The target is a putative pterin-4-alpha-carbinolamine dehydratase from Candidatus Sysuiplasma superficiale.

Target sequence: MNVPTWELRYLQQNRKLDENEIAQKLASLDGWRIQDGKLSRSFKFAGFEEAIAFIVRIALEIEKIDHHPEMVNEYSTVTFRLTTHKIRNPDGTVSSGISLLDFELASRIDAHFRNYTSG

Starting nanobody, numbered sequentially rather than by an antibody scheme: EVQLVESGGGLVQPGGSLRLSCTASGMISNVYAMGWYRQAPGNQRELAATIIIGGGTIYADSVKGRFTISRDKNTVYLQMNSLKPEDTAVYYCHLFRQVRGGRLKSYWGQGTQVTVSS

Here is the predicted structure of the unmutated complex.
């Protein structure tokens, strides 16, 4: 029986990565770390309004991939903490962890930050 | 809890204008941004326009120069001029506020339909 394309895509993006996979993905990112089991990075902006504008632009990416990070703002600093709470395991159980969606969102956040710094 | 109520949608001919409004009520403190996202059938929801704390505005390239966002207290308005068939979508009011611990939370309205058709 064939699994529908949307289910395959969901499982691929929402599966829990092991330590080796995380290490390899982290090697291609700058500034991201695993903290308290979450893929985390802080970004510093010139001021408060610039930080909020960045958050709003990232909200567009969140809607595109339907993956919602924890975002914390303190003045000109924005911290993202990425995790996937409802990863469906092959045995039918549910767990939390780092998935490909977390890394996809991290990559999109980085691209927006590069645009901010180059402008 | 925050509630967002949109109004002002409807059917309009190409080149026409509409004015959307959205009023926020409930626990509306520490509001960082209010604005409008839109979603056409079969597409992902996308930003149309938002106004942030301090008065700065952000527009999608596709609406820049035609749409104007403004805010008066807890109500945000979207003036949409020179409307095109491509602007046909459900428009959702969106609000970002800071909650306990510095965390940010999004709130969404139910949506109002805008249809641009001859």
């Amino acid at each position: 029986m064939n699994v529908p394309t949307w289910e395959l895509r969901y499982l691929q993006q929402n599966r829990k990565l092991d330590e080796n996979e995380i290490a390899q993905k982290l090697a291609s990112l700058d500034g991201w770390r695993i903290q308290d089991g979450k893929l985390s990075r802080s970004f510093k902006f010139a001021g408060f309004e610039e930080a909020i504008a960045f958050i709003v632009r990232i909200a567009l990416e969140i809607e595109k991939i339907d993956h919602h990070p924890e975002m914390v703002n303190e003045y000109s600093t924005v911290t993202f903490r990425l995790t996937t709470h409802k990863i469906r395991n092959p045995d039918g159980t549910v767990s939390s962890g780092i998935s490909l969606l977390d890394f996809e969102l991290a990559s999109r956040i980085d691209a927006h930050f590069r645009n901010y710094t180059s402008g | 809890e925050v509630q967002l109520v949109e109004s002002g949608g409807g059917l309009v001919q190409p080149g026409g204008s509409l004015r959307l409004s959205c009023t926020a009520s409930g626990m509306i403190s520490n509001v960082y941004a209010m604005g409008w996202y839109r979603q056409a059938p079969g597409n992902q929801r996308e930003l149309a326009a938002t106004i942030i704390i301090g008065g700065g505005t952000i527009y999608a390239d596709s609406v820049k120069g035609r749409f104007t966002i403004s805010r008066d207290k807890n109500t945000v308005y979207l003036q949409m001029n020179s409307l095109k068939p491509e602007d046909t979508a459900v428009y959702y009011c969106h609000l970002f506020r800071q909650v306990r611990g510095g965390r940010l939370k999004s709130y969404w309205g139910q949506g109002t339909q805008v249809t641009v058709s001859s």

All structures and outcomes here are computed, not measured, so real binding may differ.

## Step 1: S106H

S106H, in the binder's CDR3, gives a poorer predicted binder than the starting design. The small serine has no consistent contact with the target, and with the larger histidine the model cannot place the nanobody reliably. No lost serine contact explains this, and the starting design stays.

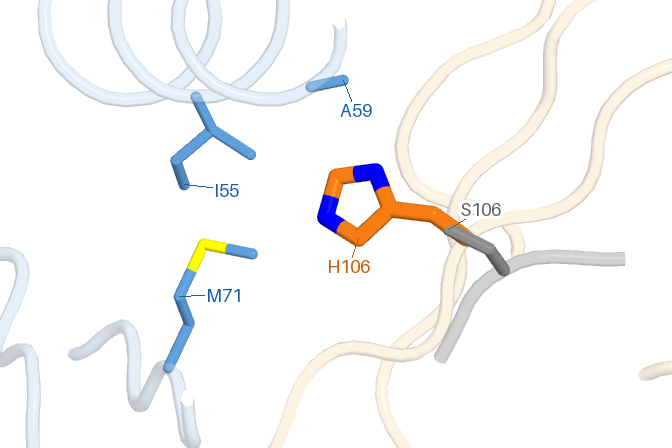
The binder's S106H is shown near target I55, A59 and M71, with the old side chain gray, the new one orange and target residues blue. Here and below, any dashes link polar atoms that lie close in one sampled model; the description keeps to bonds found in a majority of the models.

## Step 2: I53G

With I53G in CDR2, the design is a far poorer predicted binder. The binder's isoleucine rests against F48 and I52, hydrophobic residues in a target helix. Glycine has no side chain to cover them and also makes the loop more flexible, either of which could explain why the binding position becomes uncertain.

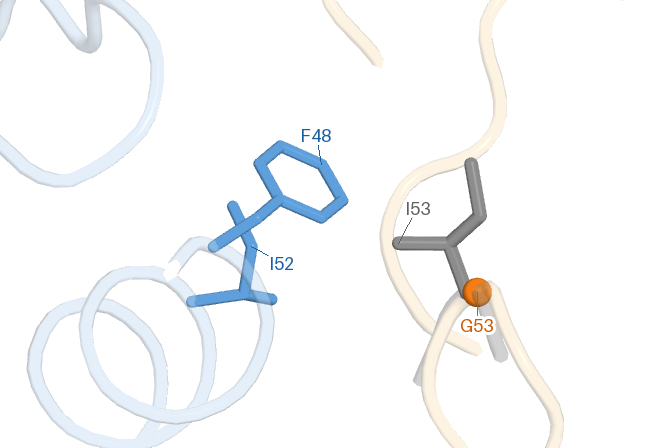
The binder's I53G is shown with target F48 and I52.

## Step 3: G102I, R103E, S106H

Together, the CDR3 replacements G102I, R103E and S106H make a far poorer predicted binder, with no dependable placement. Originally the binder's G102 hydrogen-bonds backbone to backbone with target N73, and its R103 forms a salt bridge with target E70. Glutamate would turn that attraction into repulsion, but its effect cannot be separated from those of the other replacements.

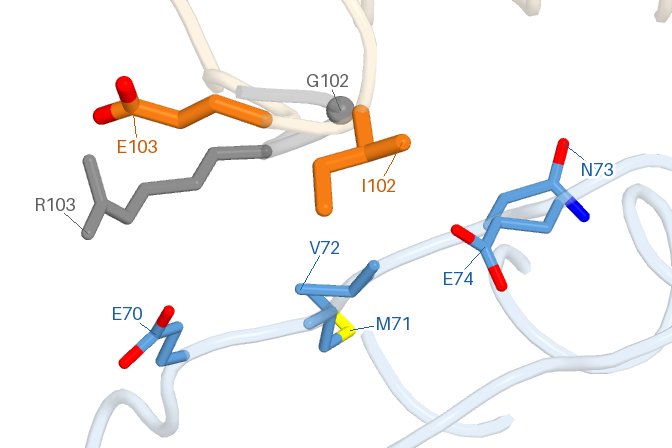
The binder's G102I and R103E are shown beside target residues E70 through E74.

## Step 4: H94Y, F96L, S106H

Combining H94Y, F96L and S106H in CDR3 yields a better predicted binder, which becomes the best design so far. The binder's Y94 and H106 both lie against target A59, whereas their predecessors had no consistent contact. F96 touched target I55, V56, A59 and M71, while the smaller L96 keeps only I55.

Elsewhere, the binder's Y37 gains a hydrogen bond to the backbone of target V56, its Y32 loses target N73, and its I58 leaves target V56. Leucine may free room for the neighboring rings to reach the helix, though no replacement can take sole credit. S106H did harm alone, so its effect may depend on its neighbors.

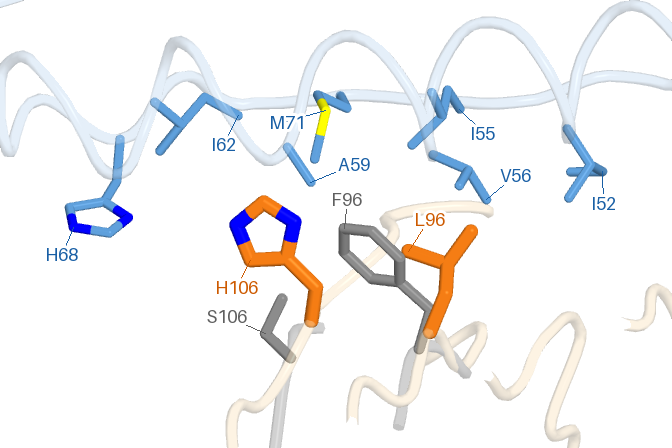
The binder's F96L and S106H are shown among target I52, I55, V56, A59, I62, H68 and M71.

## Step 5: L96W, Q98S, G102W

L96W, Q98S and G102W in CDR3 produce a far poorer predicted binder than the best design so far. Before the change, the binder's L96 meets target I55, while Q98 grazes target N73 and G102 bonds to its backbone. Afterward, the model finds no convincing arrangement. The bulky tryptophans may crowd the interface, though none of the replacements is tested alone.

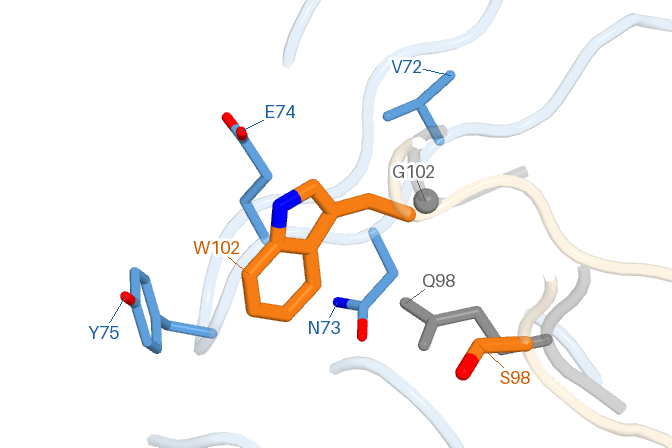
The binder's G102W and Q98S are shown with target V72, N73, E74 and Y75.

## Step 6: I52V, G101E, L104F

The design carrying I52V in CDR2 with G101E and L104F in CDR3 is a far poorer predicted binder. The binder's I52 normally sits against target E49, I52 and A53, and G101 brushes target V72. Its L104 contacts target I55 and N73 and bonds to the backbone of M71. Valine shortens one hydrophobic side chain and phenylalanine enlarges another, so a disturbed fit is plausible, but the new complex is too uncertain to show it.

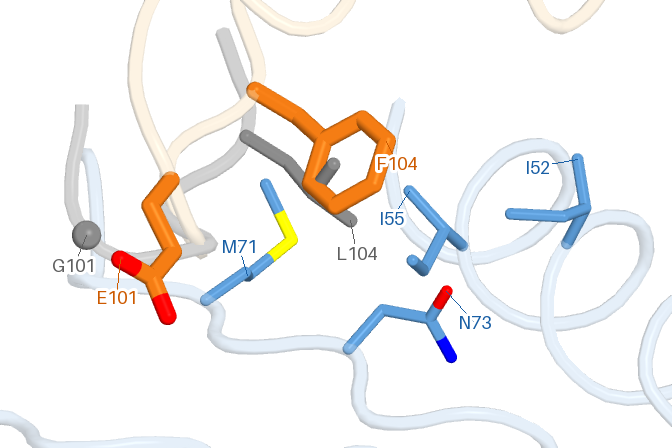
The binder's L104F and G101E are shown with target I52, I55, M71 and N73.

## Step 7: Y32I, T57Y, L96F

Y32I in CDR1, T57Y in CDR2 and L96F in CDR3 leave a far poorer predicted binder that the model cannot position securely. The binder gives up a ring that covers target F48 and I52, while T57 has no regular contact to lose. Phenylalanine at 96 was accommodated in the starting design, but it may now compete for space with the binder's Y94 and H106.

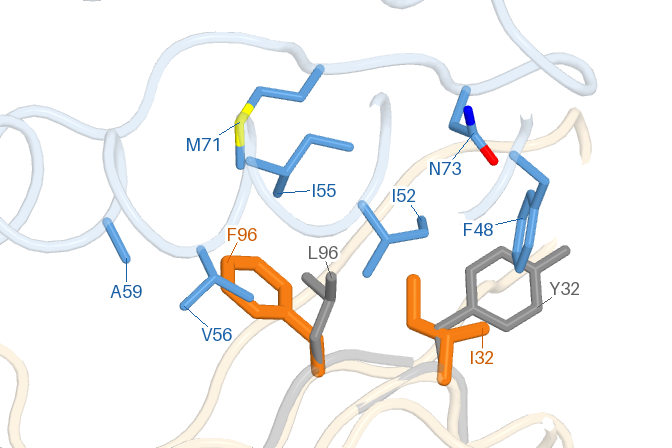
The binder's L96F and Y32I are shown with target F48, I52, I55, V56, A59, M71 and N73.

## Step 8: Y32M, I52Y, L96W

A far poorer predicted binder results from Y32M, I52Y and L96W, one in each CDR. All the original side chains lie along the target helix that carries F48, I52 and I55. The replacements remain largely hydrophobic, yet no reliable complex emerges, suggesting that shape matters here as well as hydrophobicity.

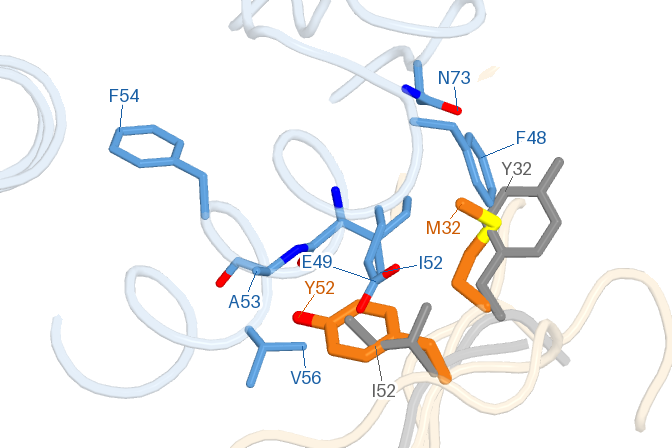
The binder's I52Y and Y32M, laid onto the earlier design's pose, are shown with target F48, E49, I52, A53, F54, V56 and N73.

## Step 9: Y32E

On its own, Y32E makes the nanobody a far poorer predicted binder. Tyrosine offers target F48 and I52 a broad aromatic face. Glutamate removes that face and would put a charge beside nonpolar side chains, where shedding water is costly. This probably explains why the model no longer settles on a placement.

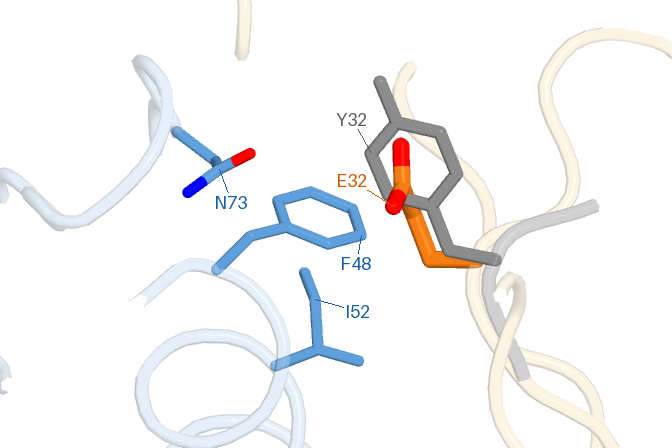
The binder's Y32E, laid onto the earlier design's pose, is shown with target F48, I52 and N73.

## Step 10: G56T

G56T in CDR2 gives a better predicted binder and is carried forward in the best design so far. Glycine only skims target E49, whereas threonine hydrogen-bonds to it. A small hydroxyl-bearing side chain suits this acidic edge of the hydrophobic patch, and the new bond likely contributes to the gain. The binder's L104 also recovers the packing against target M71 that it had at the start.

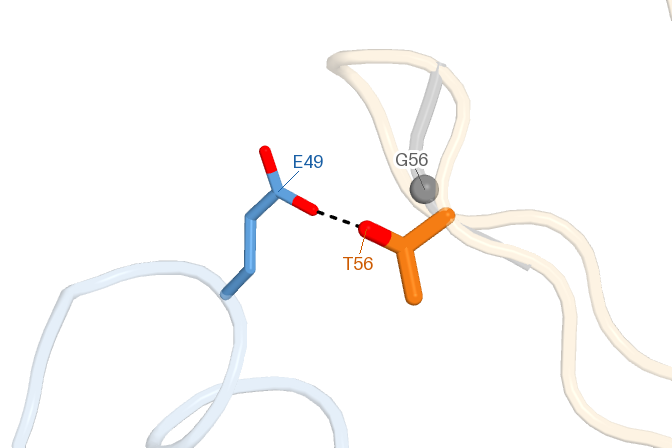
The binder's G56T is shown with target E49.

## Step 11: I28D, I58L, G102V

With I28D in CDR1, I58L in CDR2 and G102V in CDR3, the design is about as good a predicted binder as the best so far, which stays in place. Binder position 28 remains out of steady contact. L58 keeps target A53 and adds V56, while V102 keeps the backbone bond to target N73 and adds V72 and E74.

The binder's R45 also gains a salt bridge with target E63. However, its L104 slips off target I55 and M71, and its W108 leaves E63, so gains and losses may cancel.

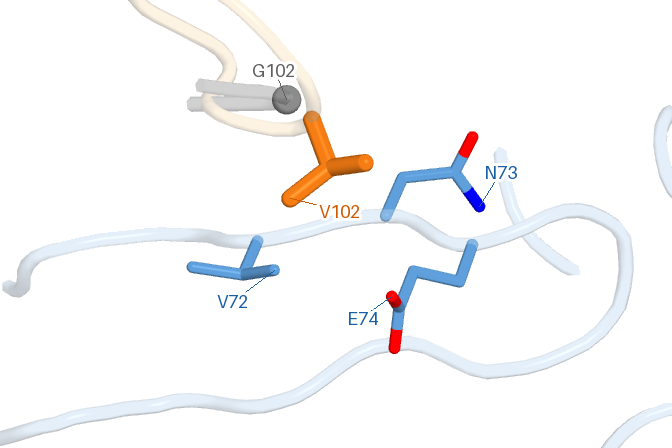
The binder's G102V is shown with target V72, N73 and E74.

## Step 12: T50N, I58E, L104N

Introducing T50N and I58E in CDR2 along with L104N in CDR3 makes a far poorer predicted binder, with no trustworthy placement. The binder's T50 rests on target V56, I58 on target A53, and L104 on target I55, M71 and N73. Each replacement is more polar, and the mostly nonpolar surface probably offers too few hydrogen-bond partners to compensate.

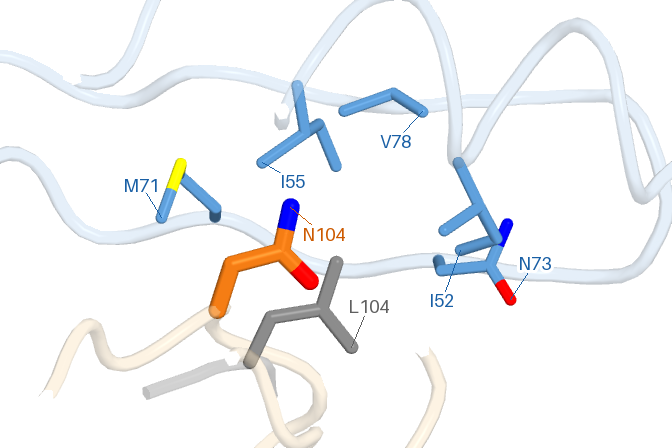
The binder's L104N, laid onto the earlier design's pose, is shown with target I52, I55, M71, N73 and V78.

## Step 13: Y32L, A33W, G54K

Y32L and A33W in CDR1, joined by G54K in CDR2, give a far poorer predicted binder. Beforehand, the binder's A33 lightly touches target I52 and V56, and its G54 lightly touches target E49. Light contact need not mean spare room, and the larger side chains may not fit. The ring at binder position 32 is also gone, and the uncertain complex cannot separate these causes.

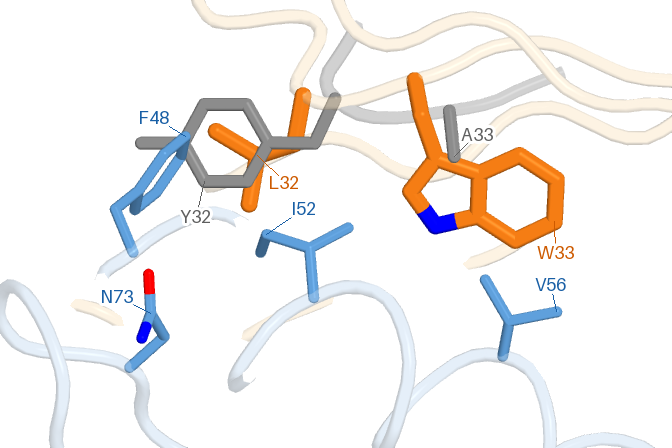
The binder's Y32L and A33W are shown with target F48, I52, V56 and N73.

## Step 14: S29F, I53L, R97Q

S29F in CDR1, I53L in CDR2 and R97Q in CDR3 together make a better predicted binder, now the best design so far. The binder's L53 lies against target F48 as isoleucine did, preserving the hydrophobic cover that glycine removed. Its framework residue L47 gains contact with target V56. Binder positions 29 and 97 have no consistent target contact before or after, so the contacts do little to explain the gain.

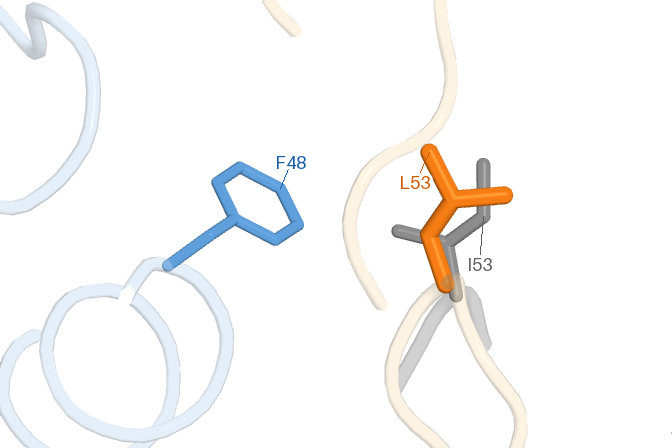
The binder's I53L is shown with target F48.

## Step 15: L104T

The single CDR3 replacement L104T yields a far poorer predicted binder. Threonine keeps the backbone pairing with target M71 and even adds a hydrogen bond to that backbone, but it loses leucine's packing against target I55, M71 and N73. The binder's R45, L47 and W108 also lose contact with target L60, V56 and A59, respectively. An extra hydrogen bond apparently cannot replace a well-fitted hydrophobic side chain here.

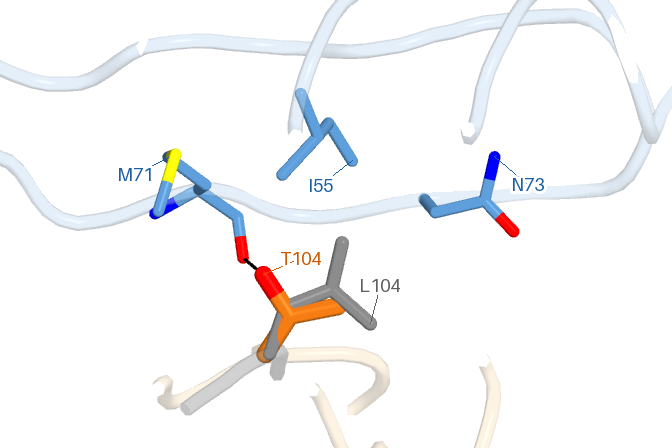
The binder's L104T is shown with target I55, M71 and N73.

## Step 16: Y32H, G102R, R103H

After Y32H in CDR1 and G102R and R103H in CDR3, the nanobody is a far poorer predicted binder. Its H32 still meets target F48 and I52, and its L96 gains target I52. R102 retains the backbone bond to target N73 and adds a salt bridge with E74. Where R103 only grazed target M71 and V72, H103 lies against E70 and V72 and hydrogen-bonds to E70.

These added contacts do not explain the decline. Histidine may be too small and polar a substitute for the binder's Y32, but that replacement is not isolated.

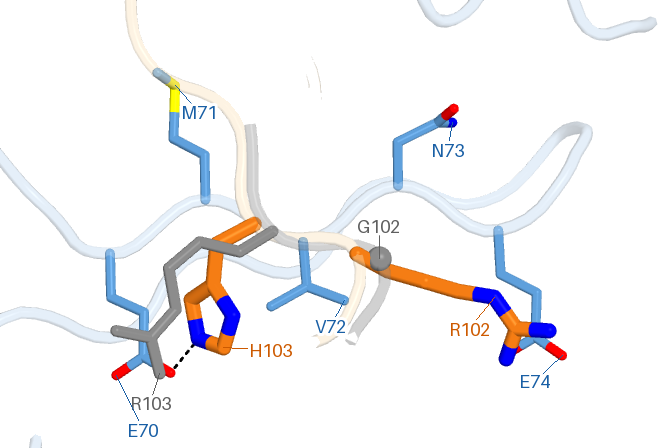
The binder's G102R and R103H are shown beside target residues E70 through E74.

## Step 17: L53P, T56D, I58L

The CDR2 replacements L53P, T56D and I58L produce a far poorer predicted binder whose position on the target is unresolved. Proline could distort the loop and uncover target F48, while aspartate would put a negative charge where threonine bonds to target E49. I58L, beside target A53, was tolerated within step 11 and seems the least likely cause.

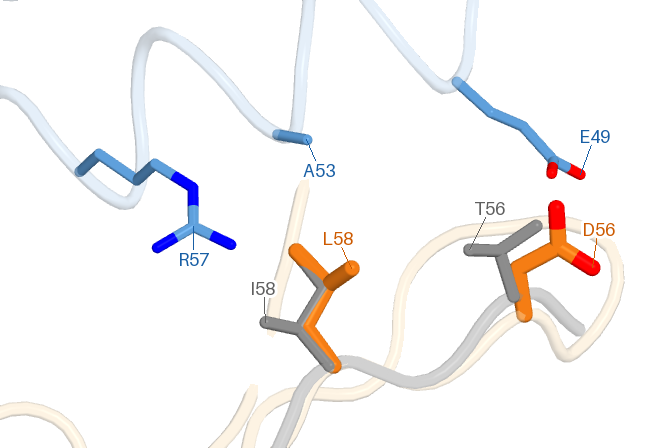
The binder's I58L and T56D, laid onto the earlier design's pose, are shown with target E49, A53 and R57.

## The resulting design and what the predictions favor

The best design overall comes from step 14 and carries S29F, I53L, G56T, H94Y, F96L, R97Q and S106H. It is a far better predicted binder than the start, although confidence in its modelled interface is only moderate.

Final sequence: EVQLVESGGGLVQPGGSLRLSCTASGMIFNVYAMGWYRQAPGNQRELAATIILGGTTIYADSVKGRFTISRDKNTVYLQMNSLKPEDTAVYYCYLLQQVRGGRLKHYWGQGTQVTVSS

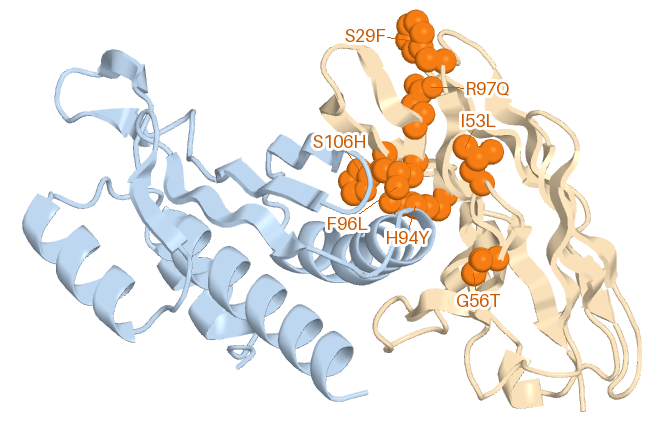
The whole final complex shows the target in pale blue, the binder in pale orange and side chains that differ from the start as orange spheres.

The predictions favor close hydrophobic cover of the target's helical surface from F48 to E63. At one end, target F48 and I52 are served by tyrosine at binder position 32, isoleucine at 52, and leucine or isoleucine at 53. The neighboring target E49 suits a small hydrogen-bond donor such as threonine at binder position 56.

Farther along, the combination of Y94, L96 and H106 is favored around target I55 and A59. The binder's Y37, R45, L47, T50 and W108 extend the cover over target V56, L60 and E63. On the adjacent strand, CDR3 makes backbone bonds to target M71 and N73, and leucine at binder position 104 links that strand to target I55.

The clearest things to avoid are a negative charge at binder position 32, glycine at 53 and a short polar side chain at 104. Tryptophan at 33 or 96 and an acidic residue facing target E49 are also suspect, though tested only in combinations. Extra polar contacts help in these predictions only where the hydrophobic fit is preserved.